# Reading a NusB binder one mutation at a time

The target is the transcription antitermination protein NusB from Candidatus Hepatoplasma crinochetorum. NusB proteins help RNA polymerase read through termination signals. The binder is an antibody Fv, a VH paired with a VL, and residues are numbered sequentially along each chain.

Target, NusB: MNAKFDYSDRKKMIYFFYKQFLLEQIEEKMIEDLHQNFSEYHFSEQEEKEVLKIINNFSELKLKIKKVLPSDWKWERINNLEKSILIYTAAEMIIFKQKKAIAIDNAIKYAKKYCDLKTYRLLNLILDKIEI

Starting design, VH and VL: VH: QVQLQQSDAELVKPGASVKISCKASGYTFTGQNLHWVKQKPEQGLEWIGYINPKNGYTKYNEKFKGKATLTADKSSSTAYMQLNSLTSEDSAVYFCKMYIESYWGQGTTLTVSS VL: DIVMTQSQKFMSTSLGNRVSVTCKASQNILKAVAWFQQKPGQSPKTLIYSASKRQSGVPDRFTGSGSGTDFTLTINNVQSEDLAEYFCQQYYLSTQTFGGGTKLEIK

Predicted complex (target, then binder):
Amino acid sequence: MNAKFDYSDRKKMIYFFYKQFLLEQIEEKMIEDLHQNFSEYHFSEQEEKEVLKIINNFSELKLKIKKVLPSDWKWERINNLEKSILIYTAAEMIIFKQKKAIAIDNAIKYAKKYCDLKTYRLLNLILDKIEI
Amino acid sequence: QVQLQQSDAELVKPGASVKISCKASGYTFTGQNLHWVKQKPEQGLEWIGYINPKNGYTKYNEKFKGKATLTADKSSSTAYMQLNSLTSEDSAVYFCKMYIESYWGQGTTLTVSS
Amino acid sequence: DIVMTQSQKFMSTSLGNRVSVTCKASQNILKAVAWFQQKPGQSPKTLIYSASKRQSGVPDRFTGSGSGTDFTLTINNVQSEDLAEYFCQQYYLSTQTFGGGTKLEIK
């Protein structure tokens, strides 16, 4: 049984923001979604507070990522799962004060496991340039 | 069009239990959480908890854990709140409500008296 | 818990006037605020959600504003049927909390 999988799992956080990008949700709708009908996963109170901090800083996180995109990339070219990994990893570094190298390593490990073979190269390129 | 119809007022003795119902119509019952709120004139409004009617998941205000139990019946589009071990402090009007674009039930008055 | 404070417990006004009911949150809650009206002997009725969006069927003389910690419900052209108590509510956390209420009297 994977009961502990449901509490602080990076996968659960990334999936939540993937859904928000997929549905093009504004911040107030993200809060609504967090508090209803995310039924297959249950966020603890601490996890809800962490998600809310990310939502509260969503525009700033997105801006910091957009500043460091490669010159031939636009935000719209990045797919929704990649956007979610970028947003969550940026939040780890900037909001939750995780060491940059550790946050990037975790993002790359996730990308290698669940994404296209080339996704981790793009993520590494972008995340390495984010200014804290 | 949206309606939340609650069960009738209750007069009960201390120590008993009561089950208040809230029947939903005019919207998809499983599409959002259903909330319960307690109102006393001097103490204002207190949030009790919610139920996700799709899967039965509940969340409670810590103050009401052990006091309230929330359930839902998808087939009848009806939510229930059971209140246990009643005391005079439980005398209040109890409302069910939808989450955001919320409609409120008409309220159920509970009087606990010896 | 997020404390929602309505500093004015009682307000009095005249027909046709503009009145503003305020609500302060103990922390930043973005726009996750609802306002509701409760007339004597009745259940609450939601007027505003997302700080400024009117519920269907609510007259446009009710407006909401604010973001962060300071929120306002404004009633323009006050009518006799606006005699009620007005409450704010936060839904930023799943553990919802309510303001203490503001009773509006019409002279």

No experiment stands behind what follows: the structures and the effects on binding are all model predictions.

In the starting model, the Fv sits on a mostly helical face of NusB. On the VH side, Asn33 hydrogen-bonds to the backbone of target His35, Tyr57 rests on target His42, Lys59 forms a salt bridge with target Glu48, and Tyr99 and Ile100 lie against target Glu32. On the VL side, Leu30, Ala32 and Tyr92 gather around target Ile31, Lys53 pairs with target Glu28, and Ser94 hydrogen-bonds to target Glu48. This design is the first reference. Each trial changes the current reference, and a mutation is carried forward only if the prediction improves.

## VH Y57H

Tyr57 is in CDR-H2, where its ring lies against target His42. The mutation swaps it for histidine, a smaller and more polar aromatic residue.

If the binder takes on Y57H, its engagement with the target will likely be preserved. In the model, His57 leaves His42 and rests on target Phe38 instead. One aromatic contact probably stands in for another. The reference stays as it was.

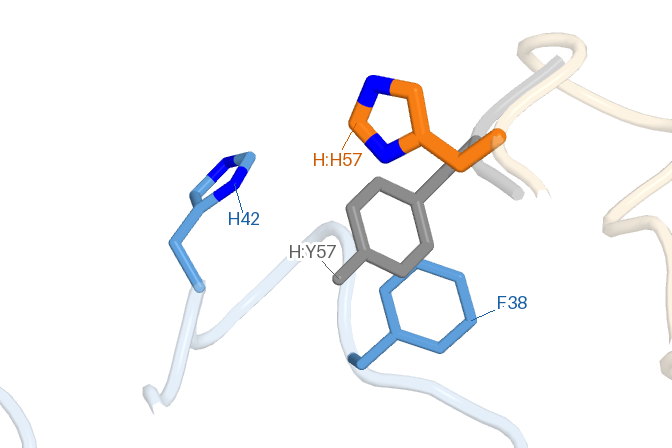
VH Y57H in close-up, with the old side chain in gray, the new one in orange, and target residues Phe38 and His42 in blue. The close-ups each come from a single predicted structure, whose polar contacts are dashed; the text follows the consensus of the predictions, so the two can differ.

## VH T30K

Thr30 is in CDR-H1 and has no steady contact with the target. Lysine puts a long, positively charged side chain in its place.

For the T30K variant, the predicted strength of binding shrinks. Lys30 finds no steady partner either, while VH Tyr99 loses its contacts with target Glu32 and His35. The contacts don't show how a change at position 30 would cause that, so the reason stays open. Thr30 is kept.

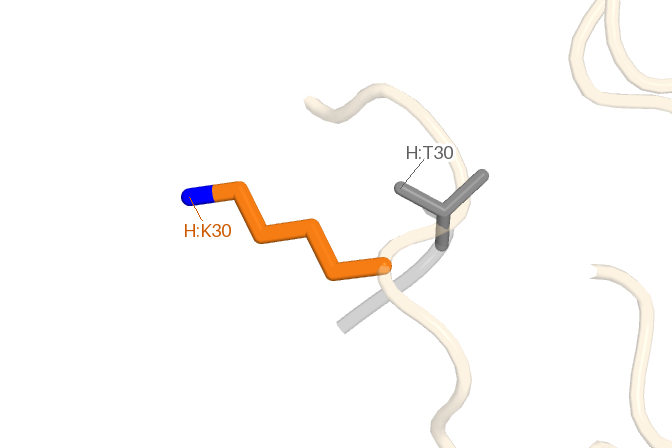
VH T30K in close-up, with no target residue near enough to be drawn.

## VH Y99D

Tyr99 is in CDR-H3 and lies across target Glu32, His35 and Gln36. Aspartate is much smaller, has no ring and carries a negative charge.

Binding of this binder to the target, given Y99D, is predicted to stay level. Asp99 keeps only Gln36, which it both touches and hydrogen-bonds. That polar contact may offset some of the lost tyrosine surface. The reference keeps Tyr99.

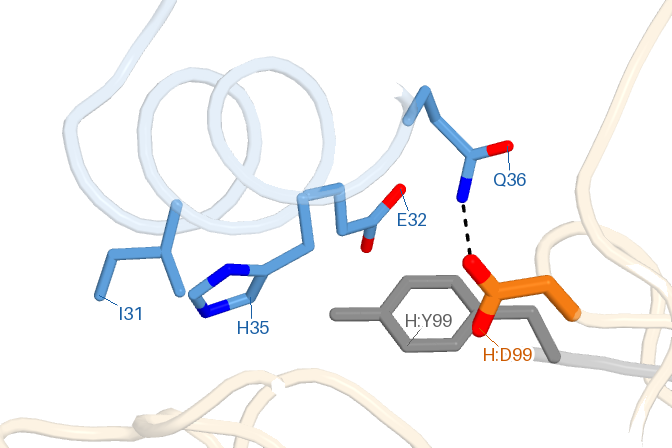
VH Y99D in close-up, with target residues Ile31, Glu32, His35 and Gln36.

## VL L93I/S94Y

These two neighbors are in CDR-L3. Leu93 only grazes target His35, Lys49 and Leu52. Ser94 does more, resting on His35 and hydrogen-bonding to target Glu48. The trial makes position 93 isoleucine and position 94 tyrosine.

Introduced into the reference, L93I/S94Y is predicted to produce a loss in binding to the target. The model doesn't place the variant reliably, so there are no new contacts to interpret. One possibility is that the bulky tyrosine doesn't fit where the small serine sat, but the paired change can't settle which mutation matters. Neither is kept.

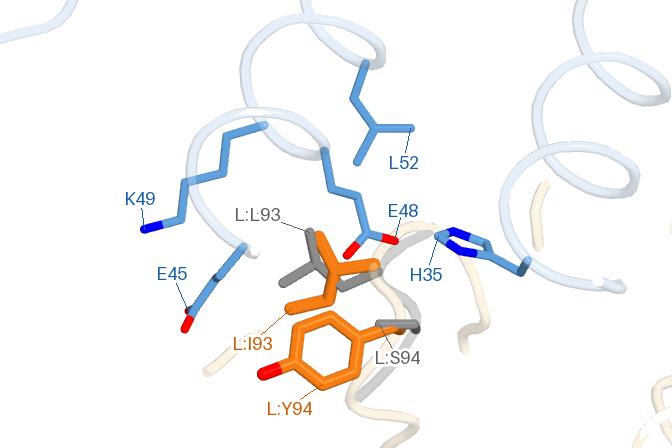
VL L93I/S94Y in close-up, with target residues His35, Glu45, Glu48, Lys49 and Leu52.

## VH Y50T with VL L30I

Tyr50, in CDR-H2, only brushes target His35. Leu30, in CDR-L1, sits on target Ile31 and Asn56. The trial trims the first to threonine and exchanges the second for isoleucine, a greasy residue of the same size but a different shape.

The way I see it, Y50T/L30I is a predicted gain for binding. Ile30 keeps both of its neighbors and adds target Ile55, while Thr50 lightly touches target Phe38. Elsewhere, VH Asn33 gains a hydrogen bond to the backbone of Gln36, and VH Asn52 and Asn55 each gain one to target Ser39. VH Tyr99 loses Glu32, and VL Ser94 no longer rests on His35. The smaller Thr50 may let CDR-H2 settle closer, but the two mutations arrived together and the credit can't be divided. Both join the reference.

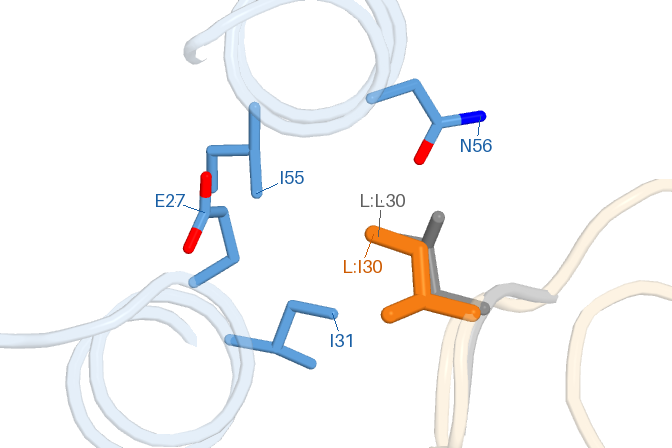
VL L30I in close-up, with target residues Glu27, Ile31, Ile55 and Asn56.

## VL L93Y

Position 93 comes up again, still a leucine that grazes His35, Lys49 and Leu52. This time the replacement is tyrosine, which is larger and aromatic, with a polar hydroxyl.

The L93Y variant has been scored against the reference, and its predicted binding was judged better. Tyr93 now lies firmly against target Lys49 and Leu52. VL Asn28 gains hydrogen bonds to target Asn56 through both its backbone and its side chain, and the backbone of VL Ser94 gains one to Glu48. VL Tyr92 gives up its contact with Asn56. The likely reason is size: tyrosine covers surface that leucine only skimmed. Tyr93 joins the reference.

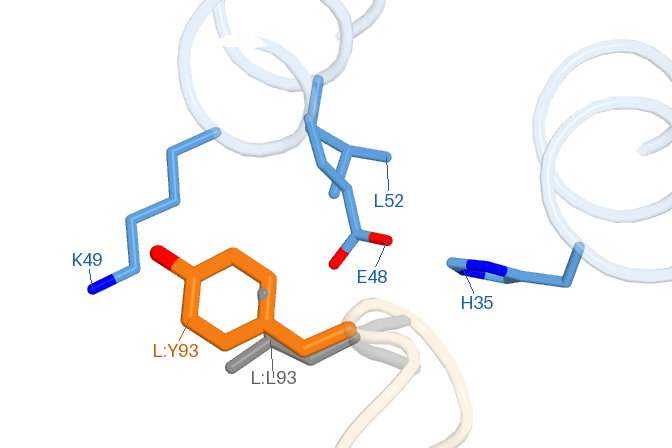
VL L93Y in close-up, with target residues His35, Glu48, Lys49 and Leu52.

## VH Q32R with VL Q96E

Gln32 in CDR-H1 and Gln96 in CDR-L3 both lack a steady contact with the target. The trial makes the first a positively charged arginine and the second a negatively charged glutamate.

If the binder takes on Q32R/Q96E, its engagement with the target will likely be enhanced. Arg32 just grazes target Gln36, and Glu96 still touches nothing on NusB. The visible change is at VH Asn33, which now hydrogen-bonds to the backbone of His35, rests on Gln36 and gains a backbone hydrogen bond to it. The mutated residues' own contacts don't explain the gain, and neither can be credited alone. Both join the reference.

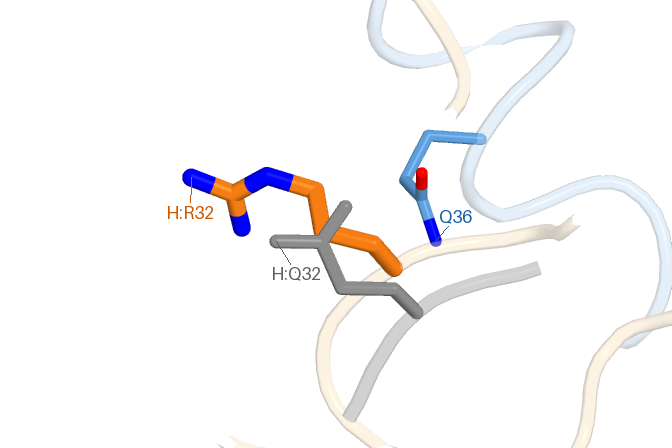
VH Q32R in close-up, with target residue Gln36.

## VH Y99N with VL Y93Q

In the current reference, VH Tyr99 again covers Glu32, His35 and Gln36, and VL Tyr93 rests on Lys49 and Leu52. This trial replaces both rings with amides, asparagine at 99 and glutamine at 93.

For the Y99N/Y93Q variant, the predicted strength of binding shrinks. Asn99 has no steady contact, and Gln93 only skims His35, Glu48, Lys49 and Leu52. VH Asn33 loses its hydrogen bonds to Gln36, though it and VH Thr50 now touch Phe38. Two aromatic surfaces are lost at once, which probably matters, but their shares can't be separated. Both tyrosines stay.

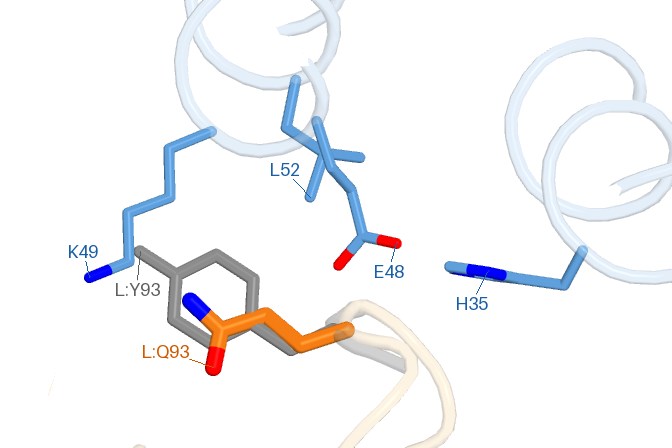
VL Y93Q in close-up, with target residues His35, Glu48, Lys49 and Leu52.

## VH T58V/Y99R

Thr58, in CDR-H2, lightly touches Phe38. Here it becomes valine, similar in size but without the hydroxyl. Tyr99, with its three target neighbors, becomes arginine, which is long and positively charged.

Binding of this binder to the target, given T58V/Y99R, is predicted to drop. Val58 touches Phe38 just as lightly as before. Arg99 keeps only His35, and VH Asn33 loses its contacts with the Gln36 side chain and its backbone hydrogen bond there. The shrunken contact at 99 is the more visible change, though the pairing leaves some doubt. Neither mutation is kept.

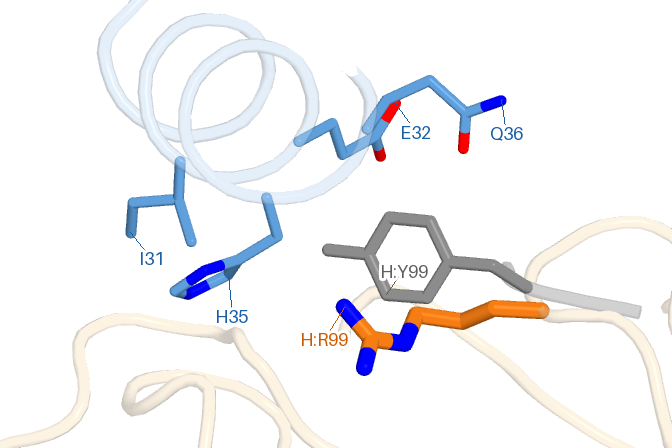
VH Y99R in close-up, with target residues Ile31, Glu32, His35 and Gln36.

## VH Y57I with VL Y91F

VH Tyr57 now reaches Phe38, Ser39 and His42 on the target. VL Tyr91, in CDR-L3, makes a backbone hydrogen bond to His35. The trial puts the greasy, non-aromatic isoleucine at 57 and removes a hydroxyl at 91 with phenylalanine.

Introduced into the reference, Y57I/Y91F is predicted to produce a loss in binding to the target. Ile57 keeps Phe38 and Ser39 but misses His42. Phe91 keeps the backbone hydrogen bond and adds a contact with Ile31, while VL Ser94 loses its backbone hydrogen bond to Glu48. Losing the ring at 57 may contribute, since histidine was tolerated there earlier, but Y91F can't be ruled out. The reference is unchanged.

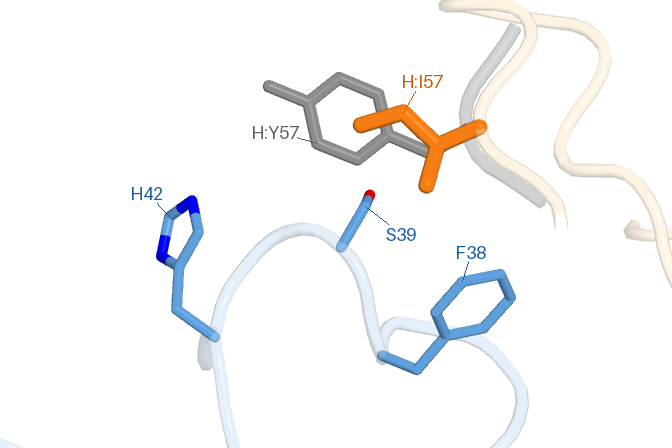
VH Y57I in close-up, with target residues Phe38, Ser39 and His42.

## VL I30L

Ile30, which entered alongside Y50T, sits on target Ile31, Ile55 and Asn56. This mutation restores the original leucine and nothing else.

The way I see it, I30L is a predicted non-event for binding. Leu30 keeps Ile55 and Asn56 but loses Ile31. VH Tyr99 loses Glu32 and VL Ser50 loses a hydrogen bond to it, while VL Lys53 no longer crowds the like-charged target Lys29. Two greasy residues of equal size seem interchangeable here, which weakens any claim that Ile30 drove the earlier gain. Ile30 remains.

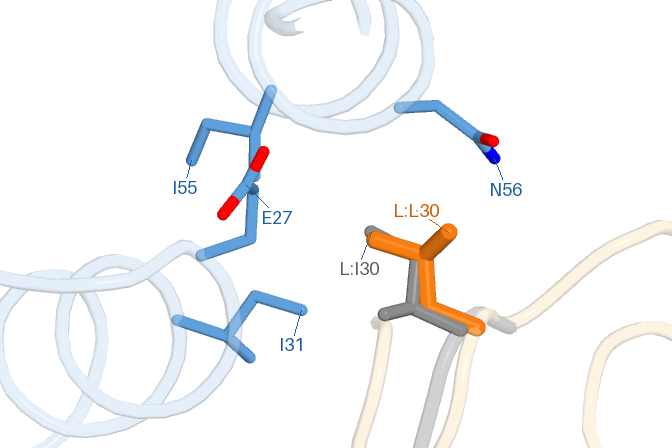
VL I30L in close-up, with target residues Glu27, Ile31, Ile55 and Asn56.

## VH N55S/Y57F

Both positions are in CDR-H2. Asn55 hydrogen-bonds to target Ser39, and Tyr57 covers Phe38, Ser39 and His42. Serine shortens the first side chain, and phenylalanine strips only the hydroxyl from the second.

The N55S/Y57F variant has been scored against the reference, and its predicted binding was judged equivalent. Ser55 merely skims Ser39, while Phe57 keeps all three neighbors. The ring probably matters more at 57 than the hydroxyl does. The reference keeps Asn55 and Tyr57.

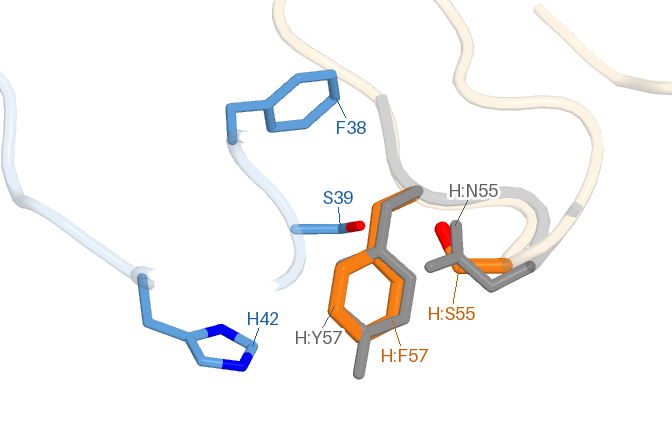
VH N55S/Y57F in close-up, with target residues Phe38, Ser39 and His42.

## VL S50R/S94E

Ser50, in CDR-L2, hydrogen-bonds to target Glu32. Ser94 hydrogen-bonds to target Glu48 through both backbone and side chain. The trial installs a positive arginine at 50 and a negative glutamate at 94.

If the binder takes on S50R/S94E, its engagement with the target will likely be severely impaired. The model moves the binder to a different pose, in which Arg50 rests on Phe38 and Glu94 has no steady contact. A glutamate facing target Glu48 would put like charges together, a plausible reason for abandoning the old pose, though S50R may share the blame. Both serines stay.

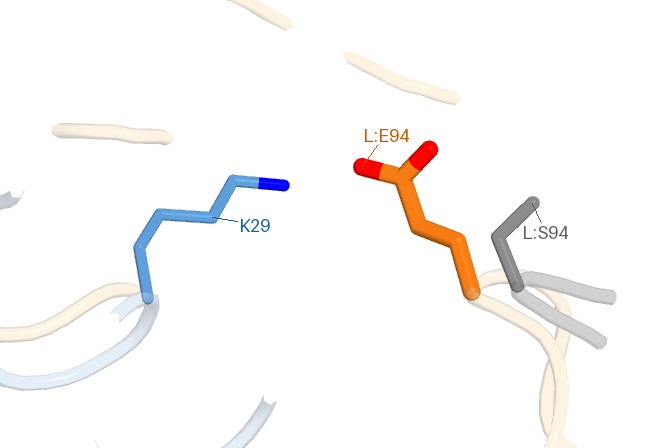
VL S94E in close-up, with the old binder laid onto the new pose and target residue Lys29 drawn.

## VL I30L/Y93D

I30L returns, now paired with a change at Tyr93, which rests on Lys49 and Leu52. Aspartate there is small and negatively charged.

For the I30L/Y93D variant, the predicted strength of binding shrinks dramatically. Leu30 keeps only Asn56, Asp93 barely reaches His35, Glu48 and Leu52, and VH Asn33 loses its contacts with the Gln36 side chain and its backbone hydrogen bond there. Since I30L alone was predicted neutral, suspicion falls on Asp93, which gives up the ring and brings a negative charge near Glu48. The reference holds.

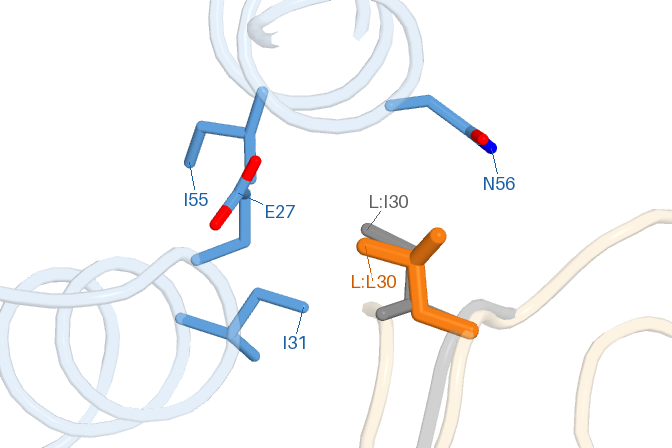
VL I30L in close-up from the I30L/Y93D variant, with target residues Glu27, Ile31, Ile55 and Asn56.

## VL Y93D

The same aspartate is now tried alone, with Ile30 left in place. Again it replaces the tyrosine that lies on Lys49 and Leu52.

Binding of this binder to the target, given Y93D, is predicted to drop sharply. Asp93 again only grazes His35, Glu48 and Leu52. VH Asn33 loses its hydrogen bonds to Gln36, and VH Tyr99 loses Glu32. With no partner mutation, the large loss belongs to Y93D itself, probably through the missing ring, the added charge, or both. Tyr93 stays.

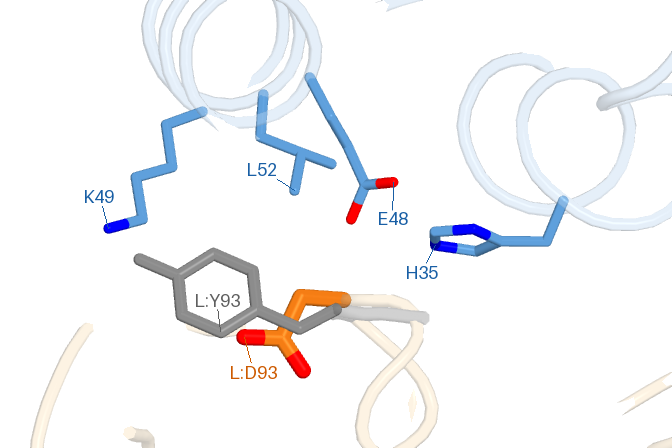
VL Y93D in close-up, with target residues His35, Glu48, Lys49 and Leu52.

## The best design

The overall best is the reference reached with Q32R/Q96E. It carries Q32R and Y50T in VH, and L30I, L93Y and Q96E in VL. It is predicted to bind far better than the starting design.

Final design, VH and VL: VH: QVQLQQSDAELVKPGASVKISCKASGYTFTGRNLHWVKQKPEQGLEWIGTINPKNGYTKYNEKFKGKATLTADKSSSTAYMQLNSLTSEDSAVYFCKMYIESYWGQGTTLTVSS VL: DIVMTQSQKFMSTSLGNRVSVTCKASQNIIKAVAWFQQKPGQSPKTLIYSASKRQSGVPDRFTGSGSGTDFTLTINNVQSEDLAEYFCQQYYYSTETFGGGTKLEIK

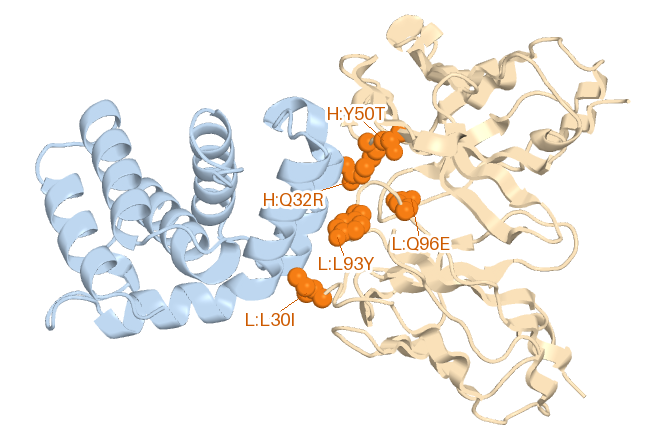
The whole final complex, with the target in pale blue, the binder in pale orange, and side chains that differ from the start as orange spheres.

## What this target wants from a binder

The clearest preference is at VL 93. The predictions favor a tyrosine there, lying on target Lys49 and Leu52: leucine does less, and aspartate is strongly disfavored. Glutamine also came with a loss, but alongside Y99N.

Next door, VL 94 seems to want a small polar residue such as serine beside target Glu48. Tyrosine and glutamate both accompanied losses, each with a partner mutation, so this is a lean rather than a rule. Avoiding negative charge near Glu48 is sensible, and VH Lys59 already pairs with it, though no trial tests that lysine.

At VH 57, the predictions favor an aromatic ring near Phe38 and His42. Histidine held level alone and phenylalanine did so beside N55S, while isoleucine came with a loss in a pair. VL 30 wants a greasy side chain against Ile31, Ile55 and Asn56, and leucine or isoleucine will do.

VH 99 is less settled. Aspartate was neutral in the starting design, yet asparagine and arginine accompanied losses later, each in a pair. Tyrosine, spanning Glu32, His35 and Gln36, is the safer choice. VH Asn33 is worth protecting too: its hydrogen bonds around His35 and Gln36 grew in the last improvement and shrank in several losing variants, although it was never mutated itself.

Finally, residues without contacts still deserve care. Lysine at VH 30 was predicted to hurt without touching the target, while Q32R/Q96E helped with hardly any direct contact.